Researcher: Which surface of the target, a DUF6194 domain-containing protein from Micromonospora, does this 85-residue minibinder cover?

The target sequence is: MAFDTAPPPPTADDFAERIRALPDVAVVVADEASGAPEVAWGWRFFYVGPDRRLPFATLGESDMTGYDEESRLHRPGVFRLNLDLGRREFERVVGYPPARFADHRASIDFAVLDELLPNPLYGSAGWASVLNPGPRSLAEVERLIAYAHRRARHRRGSARDRSAP

The starting binder is: MTRLEEVKQEALGLVWFAKEFGADPEAAEEAMEVVRNAPLSLAEIFREVLKFPDRIGGNPLGYEIMLDHVRRRFRELEEEERRRR

Folding the sequences together gives this model.
């Protein structure tokens, strides 16, 4: 058997390109033009449609000093993909519902790569996170990206149907 | 960056992030303006954010997460200021 020369893991930009290519996705990059404070510059927010009410995914490559530092994103090449999974899919992936996140929080190492975890800030709202998806998580992460996008599209579609004449 | 500047950046990031999660943009901009310009101590920065919950957190997700976080940070910064005296 020859050397296992698995392809390099996808980069932050690879994921951003994949997510942007999904139907009806709008992207906001945190920068001076978007009015973001400097600490947030470079973070990317992905929404279904032009209405920027709630992203279904976000992508960060740097710590936000003082409030989002537990993943230690200042390490070279490290990024965190964050996904809105909602209650049921969060529980399926994480092993407990979002309401129980606070009970488990102290035992979680939010800086571990290639592992699906509750989001450090928004786990109680059904958000999950993964740093640098690789051999352990990539297939599941790709499924979850599609899931979060479909969930966001369904909610938008249902709301428009209810308000149509 | 000074400790004061660090705490201001933290507060600004929290408010801006809540805006991107659907909080009222006008209220968020007003809160950020106060944080940028007021001559506040570490804890007072977060106390000012707490004075405008309806103005910053317009939807349930952004509002709840922001408010819980701000309350915790306010208590931590009060303790830090006490220890520095």
């Amino acid at each position: 058997m020859a050397f296992d020369t698995a392809p390099p893991p996808p980069t932050a930009d690879d994921f951003a390109e994949r997510i942007r290519a999904l139907p009806d996705v709008a992207v906001v990059v945190a920068d001076e033009a978007s009015g973001a404070p400097e600490v947030a510059w470079g973070w990317r927010f992905f929404y279904v449609g032009p209405d920027r009410r709630l992203p279904f995914a976000t992508l960060g490559e740097s710590d936000m000093t003082g409030y989002d530092e537990e993943s230690r994103l200042h390490r070279p090449g490290v990024f965190r993909l964050n996904l809105d999974l909602g209650r049921r899919e969060f529980e399926r992936v994480v092993g407990y519902p979002p309401a129980r996140f606070a009970d488990h929080r102290a035992s979680i190492d939010f800086a571990v790569l290639d592992e699906l975890l509750p989001n450090p800030l928004y786990g109680s709202a059904g958000w999950a996170s993964v740093l640098n998806p690789g051999p352990r998580s990539l297939a599941e992460v790709e499924r979850l990206i599609a899931y979060a996008h479909r969930r966001a599209r369904h909610r938008r579609g249902s709301a428009r149907d209810r308000s149509a004449p | 960056m000074t400790r004061l500047e660090e705490v201001k950046q933290e507060a600004l990031g929290l408010v801006w992030f809540a805006k991107e999660f659907g909080a009222d943009p006008e209220a968020a901009e007003e809160a950020m303006e106060v944080v940028r310009n007021a001559p506040l101590s570490l804890a007072e920065i977060f106390r000012e954010v707490l004075k405008f919950p309806d103005r910053i957190g317009g939807n349930p997700l952004g509002y709840e997460i922001m408010l819980d976080h701000v309350r915790r940070r306010f208590r931590e910064l009060e303790e830090e200021e006490r220890r520095r005296r």

Modeller: It covers a largely nonpolar surface that includes target Pro37, Phe45, Met64, Tyr67 and Tyr122, mostly with its first helix and partly with its fourth. All structures and binding effects here are inferred by computation, not measured. Each step is compared with the parent, the best design up to that point.

Researcher: What happens with p.Gly13Glu/p.Trp16Tyr in the first helix?

Modeller: Predicted binding is far weaker, so the parent stays. Binder Gly13 only grazes target Pro37 and Val39, while binder Trp16 rests on target Ala30, Gly35 to Pro37, and Phe45. The variant cannot be placed reliably on the target. Glutamate may not fit where glycine sits, but this step cannot separate the changes.

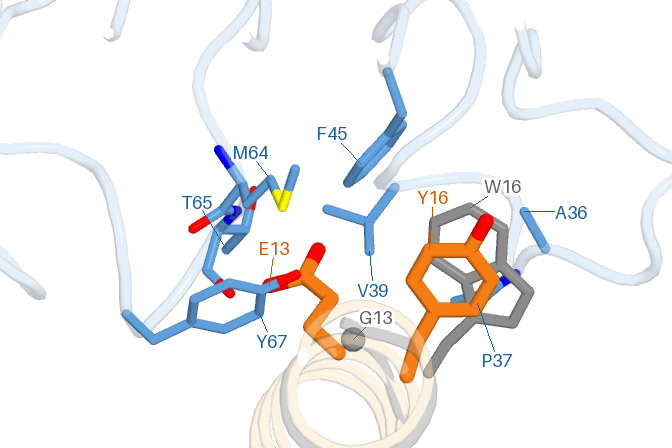
The p.Gly13Glu/p.Trp16Tyr variant is laid onto the parent's pose near target Pro37, Val39 and Phe45, with old side chains gray, new ones orange and target residues blue. The close-ups each come from a single predicted structure, whose polar contacts are dashed; only those that persist from model to model count as bonds in the text.

Researcher: And p.Trp16Tyr alone?

Modeller: It is predicted to improve binding greatly and gives the new parent. Tyrosine keeps target Ala30, Ala36, Pro37 and Phe45, and trades Gly35 for Ala40. The smaller ring probably seats better among these residues. This also points to glutamate at binder position 13 as the trouble in the previous step.

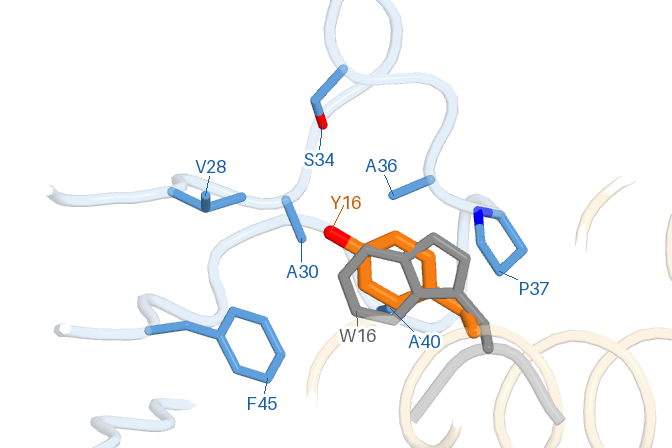
The p.Trp16Tyr change is shown among target Ala30, Pro37, Ala40 and Phe45.

Researcher: What does p.Phe21His do at the end of that helix?

Modeller: It is expected to hurt badly and is dropped. Binder Phe21 lies against target Phe45, Leu54, Pro55, Thr58, Tyr122 and Trp127; histidine retains only Pro55, Tyr122 and Trp127. Binder Glu10 also loses target Thr65. A polar ring is probably costly to bury in this greasy patch.

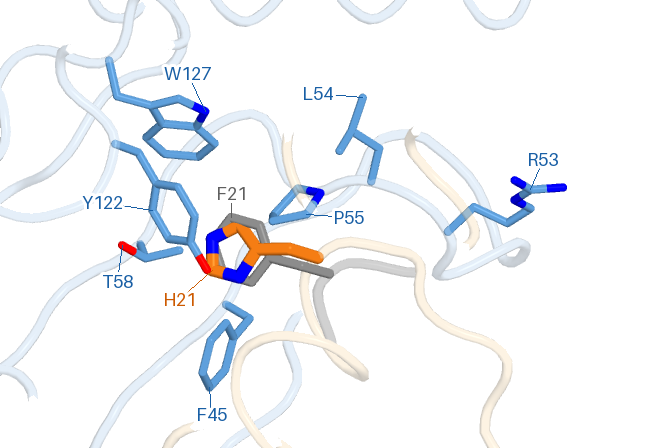
The p.Phe21His change is shown near target Pro55, Tyr122 and Trp127.

Researcher: How about p.Phe21Leu/p.His69Tyr?

Modeller: Predicted binding is stronger, and both changes carry forward. Binder Leu21 keeps just target Pro55 and Tyr122, but remains nonpolar. In the fourth helix, binder His69 has no lasting contact, whereas Tyr69 lies against target Gly66 and Tyr67.

Elsewhere, binder Gln9 exchanges packing on target Val39 for a hydrogen bond to the target Glu38 backbone. Binder Phe17 and Leu61 gain target Ala40 and Tyr122 respectively, and binder Glu10 leaves target Thr65 and Gly66. The new tyrosine plausibly contributes, but neither change is isolated.

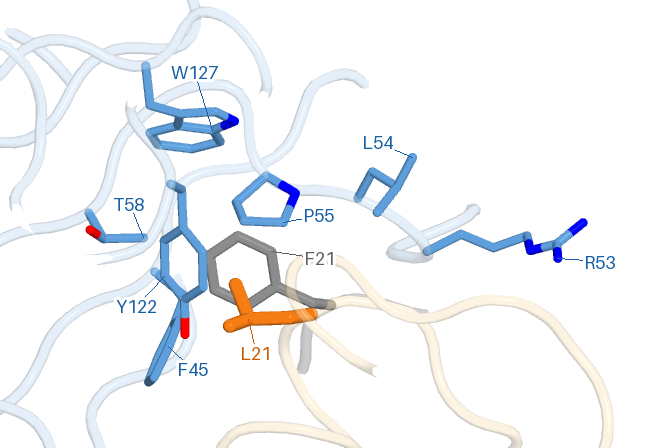
The p.Phe21Leu change is shown with target Phe45, Pro55 and Tyr122.

Researcher: What comes of p.Gln9Tyr/p.Met66Ile?

Modeller: The pair is predicted to impair binding severely, so the parent stands. Binder Gln9, in the first helix, hydrogen-bonds to the backbone of target Glu38 and Val39; tyrosine merely leans on them. Binder Met66, in the fourth helix, touches target Tyr67, while isoleucine has no stable contact. Binder Tyr69 also loses target Gly66 and Tyr67, and binder Leu61 loses target Trp127, although binder Glu10 regains target Thr65. Lost hydrogen bonds, a loosened fourth helix or both could be responsible.

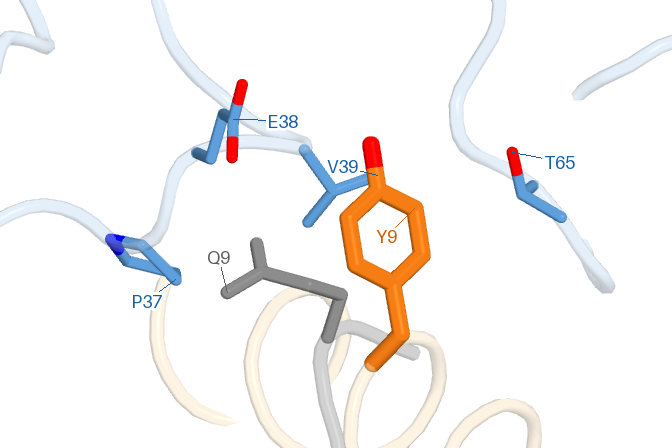
The p.Gln9Tyr change is shown beside target Glu38 and Val39.

Researcher: And p.Glu20Met/p.Pro60Val?

Modeller: That is expected to hurt and is not kept. Binder Glu20, in the first helix, rests on target Phe45 and hydrogen-bonds to target Tyr47 through both side chain and backbone. Methionine adds target Val28 but gives up the side-chain bond. Binder loop position 60 makes no lasting contact with either residue in place. Binder Gln9 gains packing on target Val39, and binder Phe17 loses target Ala40.

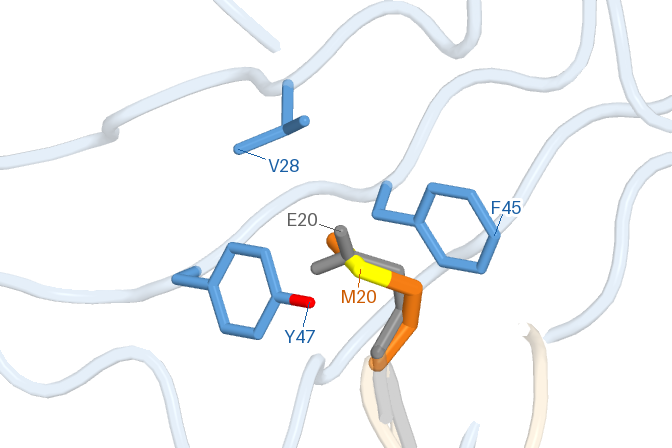
The p.Glu20Met change is shown with target Val28, Phe45 and Tyr47.

Researcher: What does p.Glu20Met do by itself?

Modeller: Predicted binding is again weaker than the parent's, and the change is set aside. Methionine lies across target Val28, Phe45 and Tyr47 and keeps the backbone bond. In this parent, the added nonpolar contact apparently does not repay the loss of glutamate's hydrogen bond.

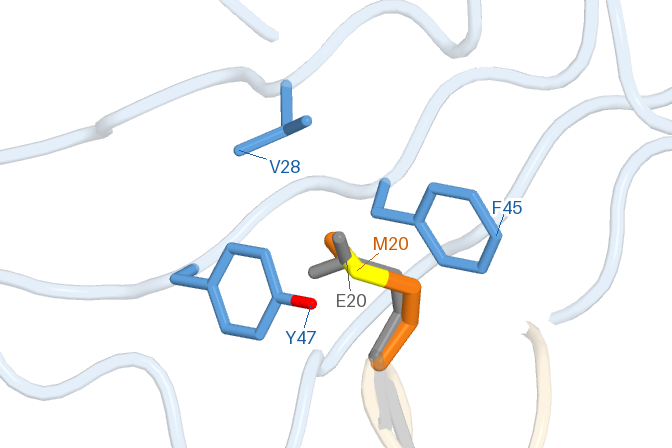
The lone p.Glu20Met change is shown against target Val28, Phe45 and Tyr47.

Researcher: What about p.Leu61Phe, in the loop before the fourth helix?

Modeller: It is predicted to be harmful, so leucine stays. Binder Leu61 nestles against target Tyr122 and Trp127, whereas phenylalanine meets target Leu54 instead. Binder Phe17 loses target Ala40, and binder Ile65 loses target Leu121. There are gains too: binder Gln9 touches target Val39, and binder Tyr69 bonds to the target Gly66 backbone. The larger, rigid ring may not fit leucine's place.

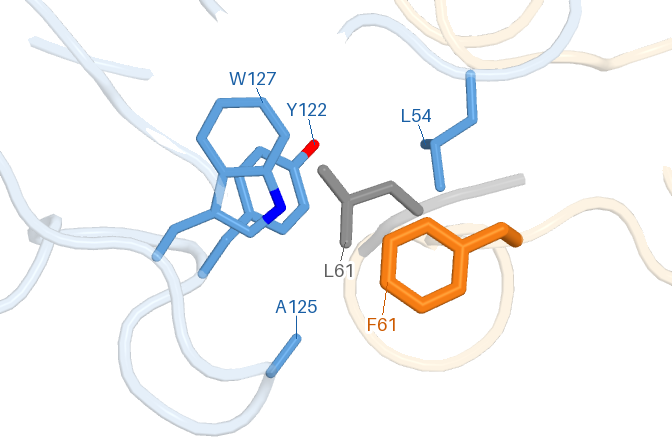
The p.Leu61Phe change is shown near target Leu54, Tyr122 and Trp127.

Researcher: How does p.Glu20Met/p.Pro53Leu fare?

Modeller: It is predicted to improve binding and becomes the parent. Binder Met20 again trades the side-chain bond for packing across target Val28, Phe45 and Tyr47. Since that change alone is expected to hurt the same parent, p.Pro53Leu makes the difference. Contacts do not explain it, as neither proline nor leucine there steadily touches the target. Removing proline may stabilize the binder's third helix, but whether leucine would help without Met20 is unknown.

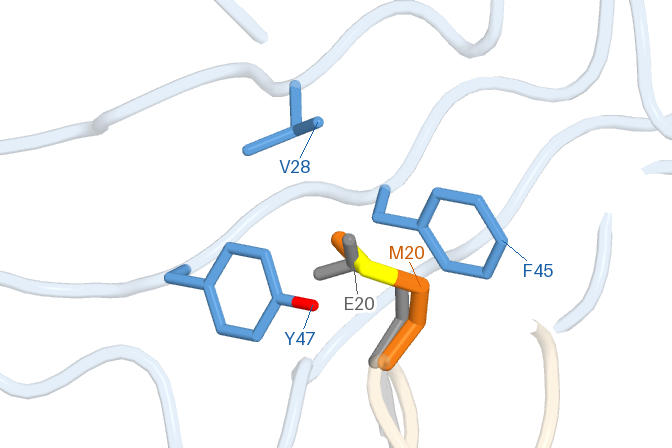
The p.Glu20Met change of this pair is shown beside target Val28, Phe45 and Tyr47.

Researcher: And p.Tyr16Phe/p.Glu81Asp?

Modeller: Predicted binding is about the same, and the parent is retained. Like tyrosine, binder Phe16 touches target Ala30, Ala36, Pro37, Ala40 and Phe45, which suggests the hydroxyl is dispensable. Neither acid at binder position 81, in the fourth helix, holds a target contact.

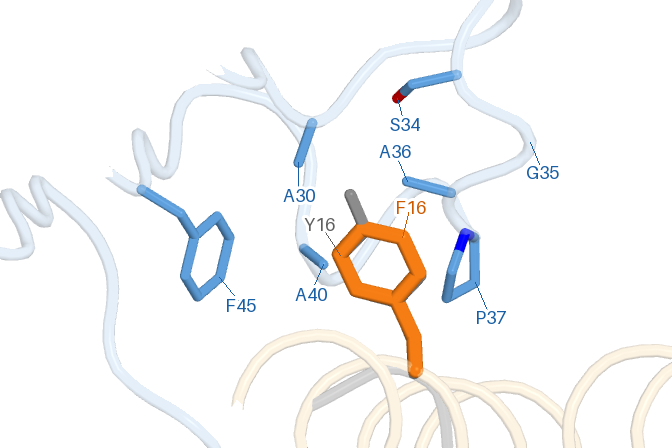
The p.Tyr16Phe change is shown among target Ala30, Pro37, Ala40 and Phe45.

Researcher: What happens with p.Tyr16Met/p.Asn59Asp?

Modeller: Predicted binding is much weaker, and both are discarded. Binder Tyr16 sits between target Pro37, Phe45 and their neighbours, while binder Asn59, in a loop, has no regular target partner. The variant has no dependable bound arrangement to inspect. Losing the ring is a plausible cause, but the new loop charge could also matter.

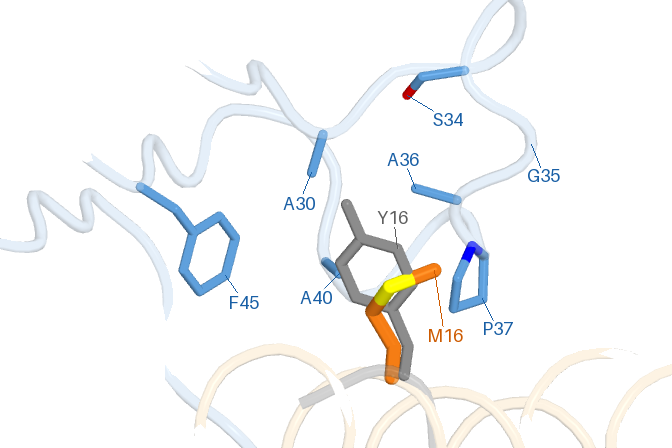
The p.Tyr16Met change is laid onto the parent's pose near target Pro37, Ala40 and Phe45.

Researcher: What about p.Gln9Glu/p.Ile65Ser?

Modeller: The pair is predicted to be harmless but no real gain, so the parent stays. Binder Glu9 keeps the hydrogen bonds to the backbone of target Glu38 and Val39, presumably because glutamate, like glutamine, can accept them. In the fourth helix, binder Ile65 rests on target Tyr67 and Leu121, which serine only brushes, so that packing seems not to be essential.

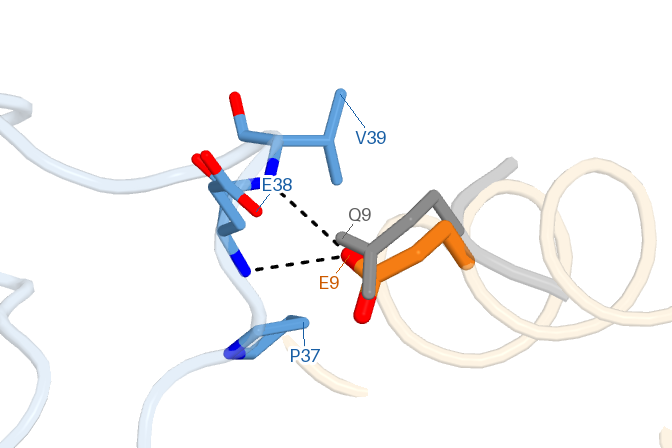
The p.Gln9Glu change is shown next to target Pro37, Glu38 and Val39.

Researcher: And p.Phe17Met/p.Ile65Lys?

Modeller: Together they are expected to hurt, and neither is kept. Binder Phe17, in the first helix, contacts target Ala40, Trp43, Phe45 and Met64; methionine loses Ala40. Binder Lys65 keeps target Leu121, loses target Tyr67 and brings positive charge close to target Arg105. Binder Leu14 also loses target Met64. Poorer packing and repulsion are both plausible causes.

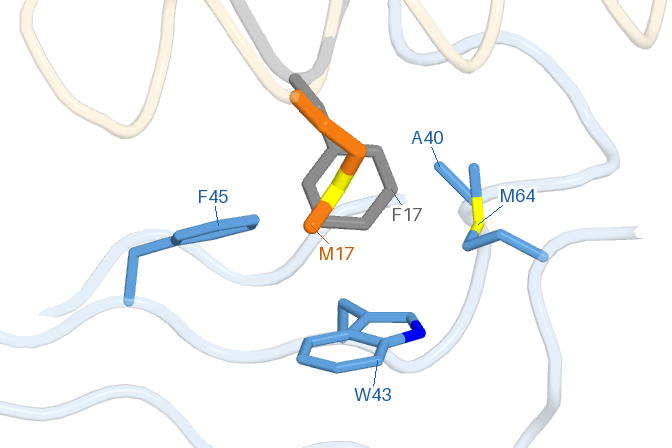
The p.Phe17Met change is shown with target Ala40, Trp43, Phe45 and Met64.

Researcher: How does p.Leu12Ala/p.Leu61Arg do?

Modeller: It is predicted to impair binding, leaving the parent in place. Binder position 12, in the first helix, touches target Pro37 either way. Binder Leu61 lies against target Leu54, Tyr122 and Trp127. Arginine instead touches target Ala125 and Trp127 and forms a salt bridge with target Asp84, but approaches target Arg155. Binder Gln9 also loses its bond to target Val39. The salt bridge may not offset the repulsion and lost contacts, though alanine could share the blame.

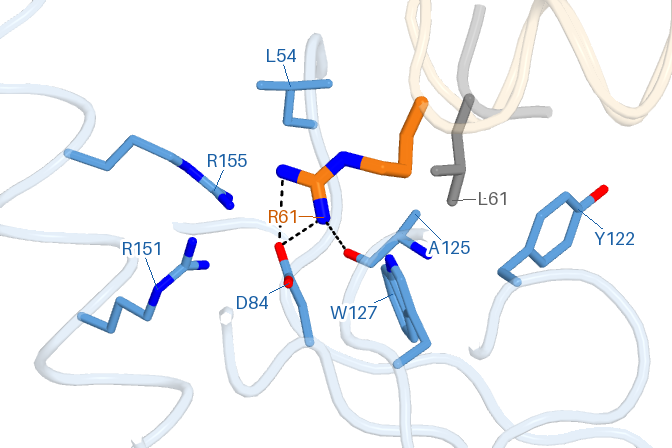
The p.Leu61Arg change is shown among target Asp84, Tyr122, Trp127 and Arg155.

Researcher: What does p.Asp24Glu do in the loop after the first helix?

Modeller: Predicted binding is essentially unchanged, so aspartate stays. Binder Asp24 scarcely reaches target Arg53, while the longer glutamate forms a salt bridge with it. The cost of shedding water and fixing flexible side chains may cancel the attraction.

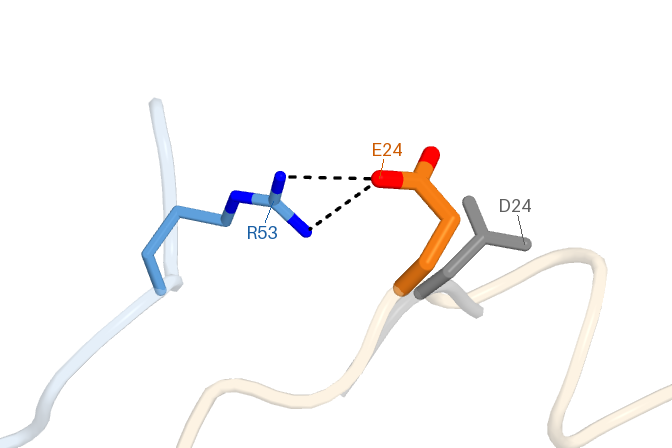
The p.Asp24Glu change is shown beside target Arg53.

Researcher: Which design is best overall?

Modeller: The one carrying p.Trp16Tyr/p.Glu20Met/p.Phe21Leu/p.Pro53Leu/p.His69Tyr. Its predicted binding is far stronger than the starting binder's, and its interface is modelled with confidence.

Its sequence is: MTRLEEVKQEALGLVYFAKMLGADPEAAEEAMEVVRNAPLSLAEIFREVLKFLDRIGGNPLGYEIMLDYVRRRFRELEEEERRRR

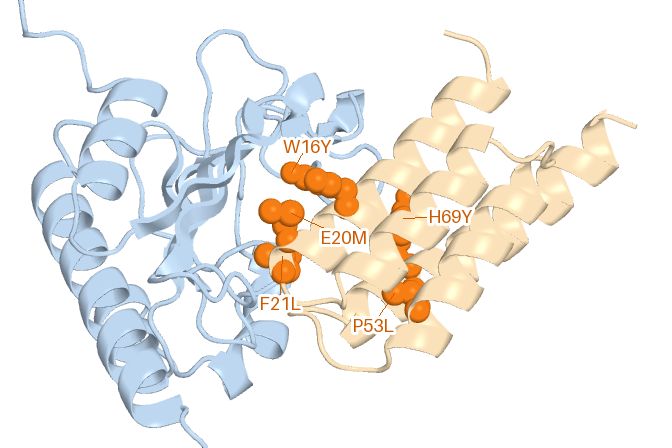
The whole final complex is shown with the target pale blue, the binder pale orange and side chains that differ from the start as orange spheres.

Researcher: So what does this target want from a binder?

Modeller: The predictions favor a mostly nonpolar face on the first helix. That means a single aromatic ring at binder position 16 against target Pro37, Ala40 and Phe45, with binder Phe17 on target Trp43, Phe45 and Met64, and a nonpolar residue at 21 against target Pro55 and Tyr122. Hydrogen bonds flank this face, from a binder acceptor such as Gln9 or Glu9 to the backbone of target Glu38 and Val39, and from the binder's backbone at 20 and 22 to target Tyr47 and Arg53.

They also favor binder Leu61 against target Tyr122 and Trp127, and designs with binder Met66 and Tyr69 around target Tyr67. Binder Met20 is favored only alongside binder Leu53.

In the binder, they argue against glutamate at 13, tryptophan at 16, histidine at 21 and phenylalanine at 61. Tyrosine at 9, methionine at 16 or 17, isoleucine at 66 and positive charge at 61 or 65 are suspect, though seen only in paired changes. An added salt bridge is not in itself expected to help.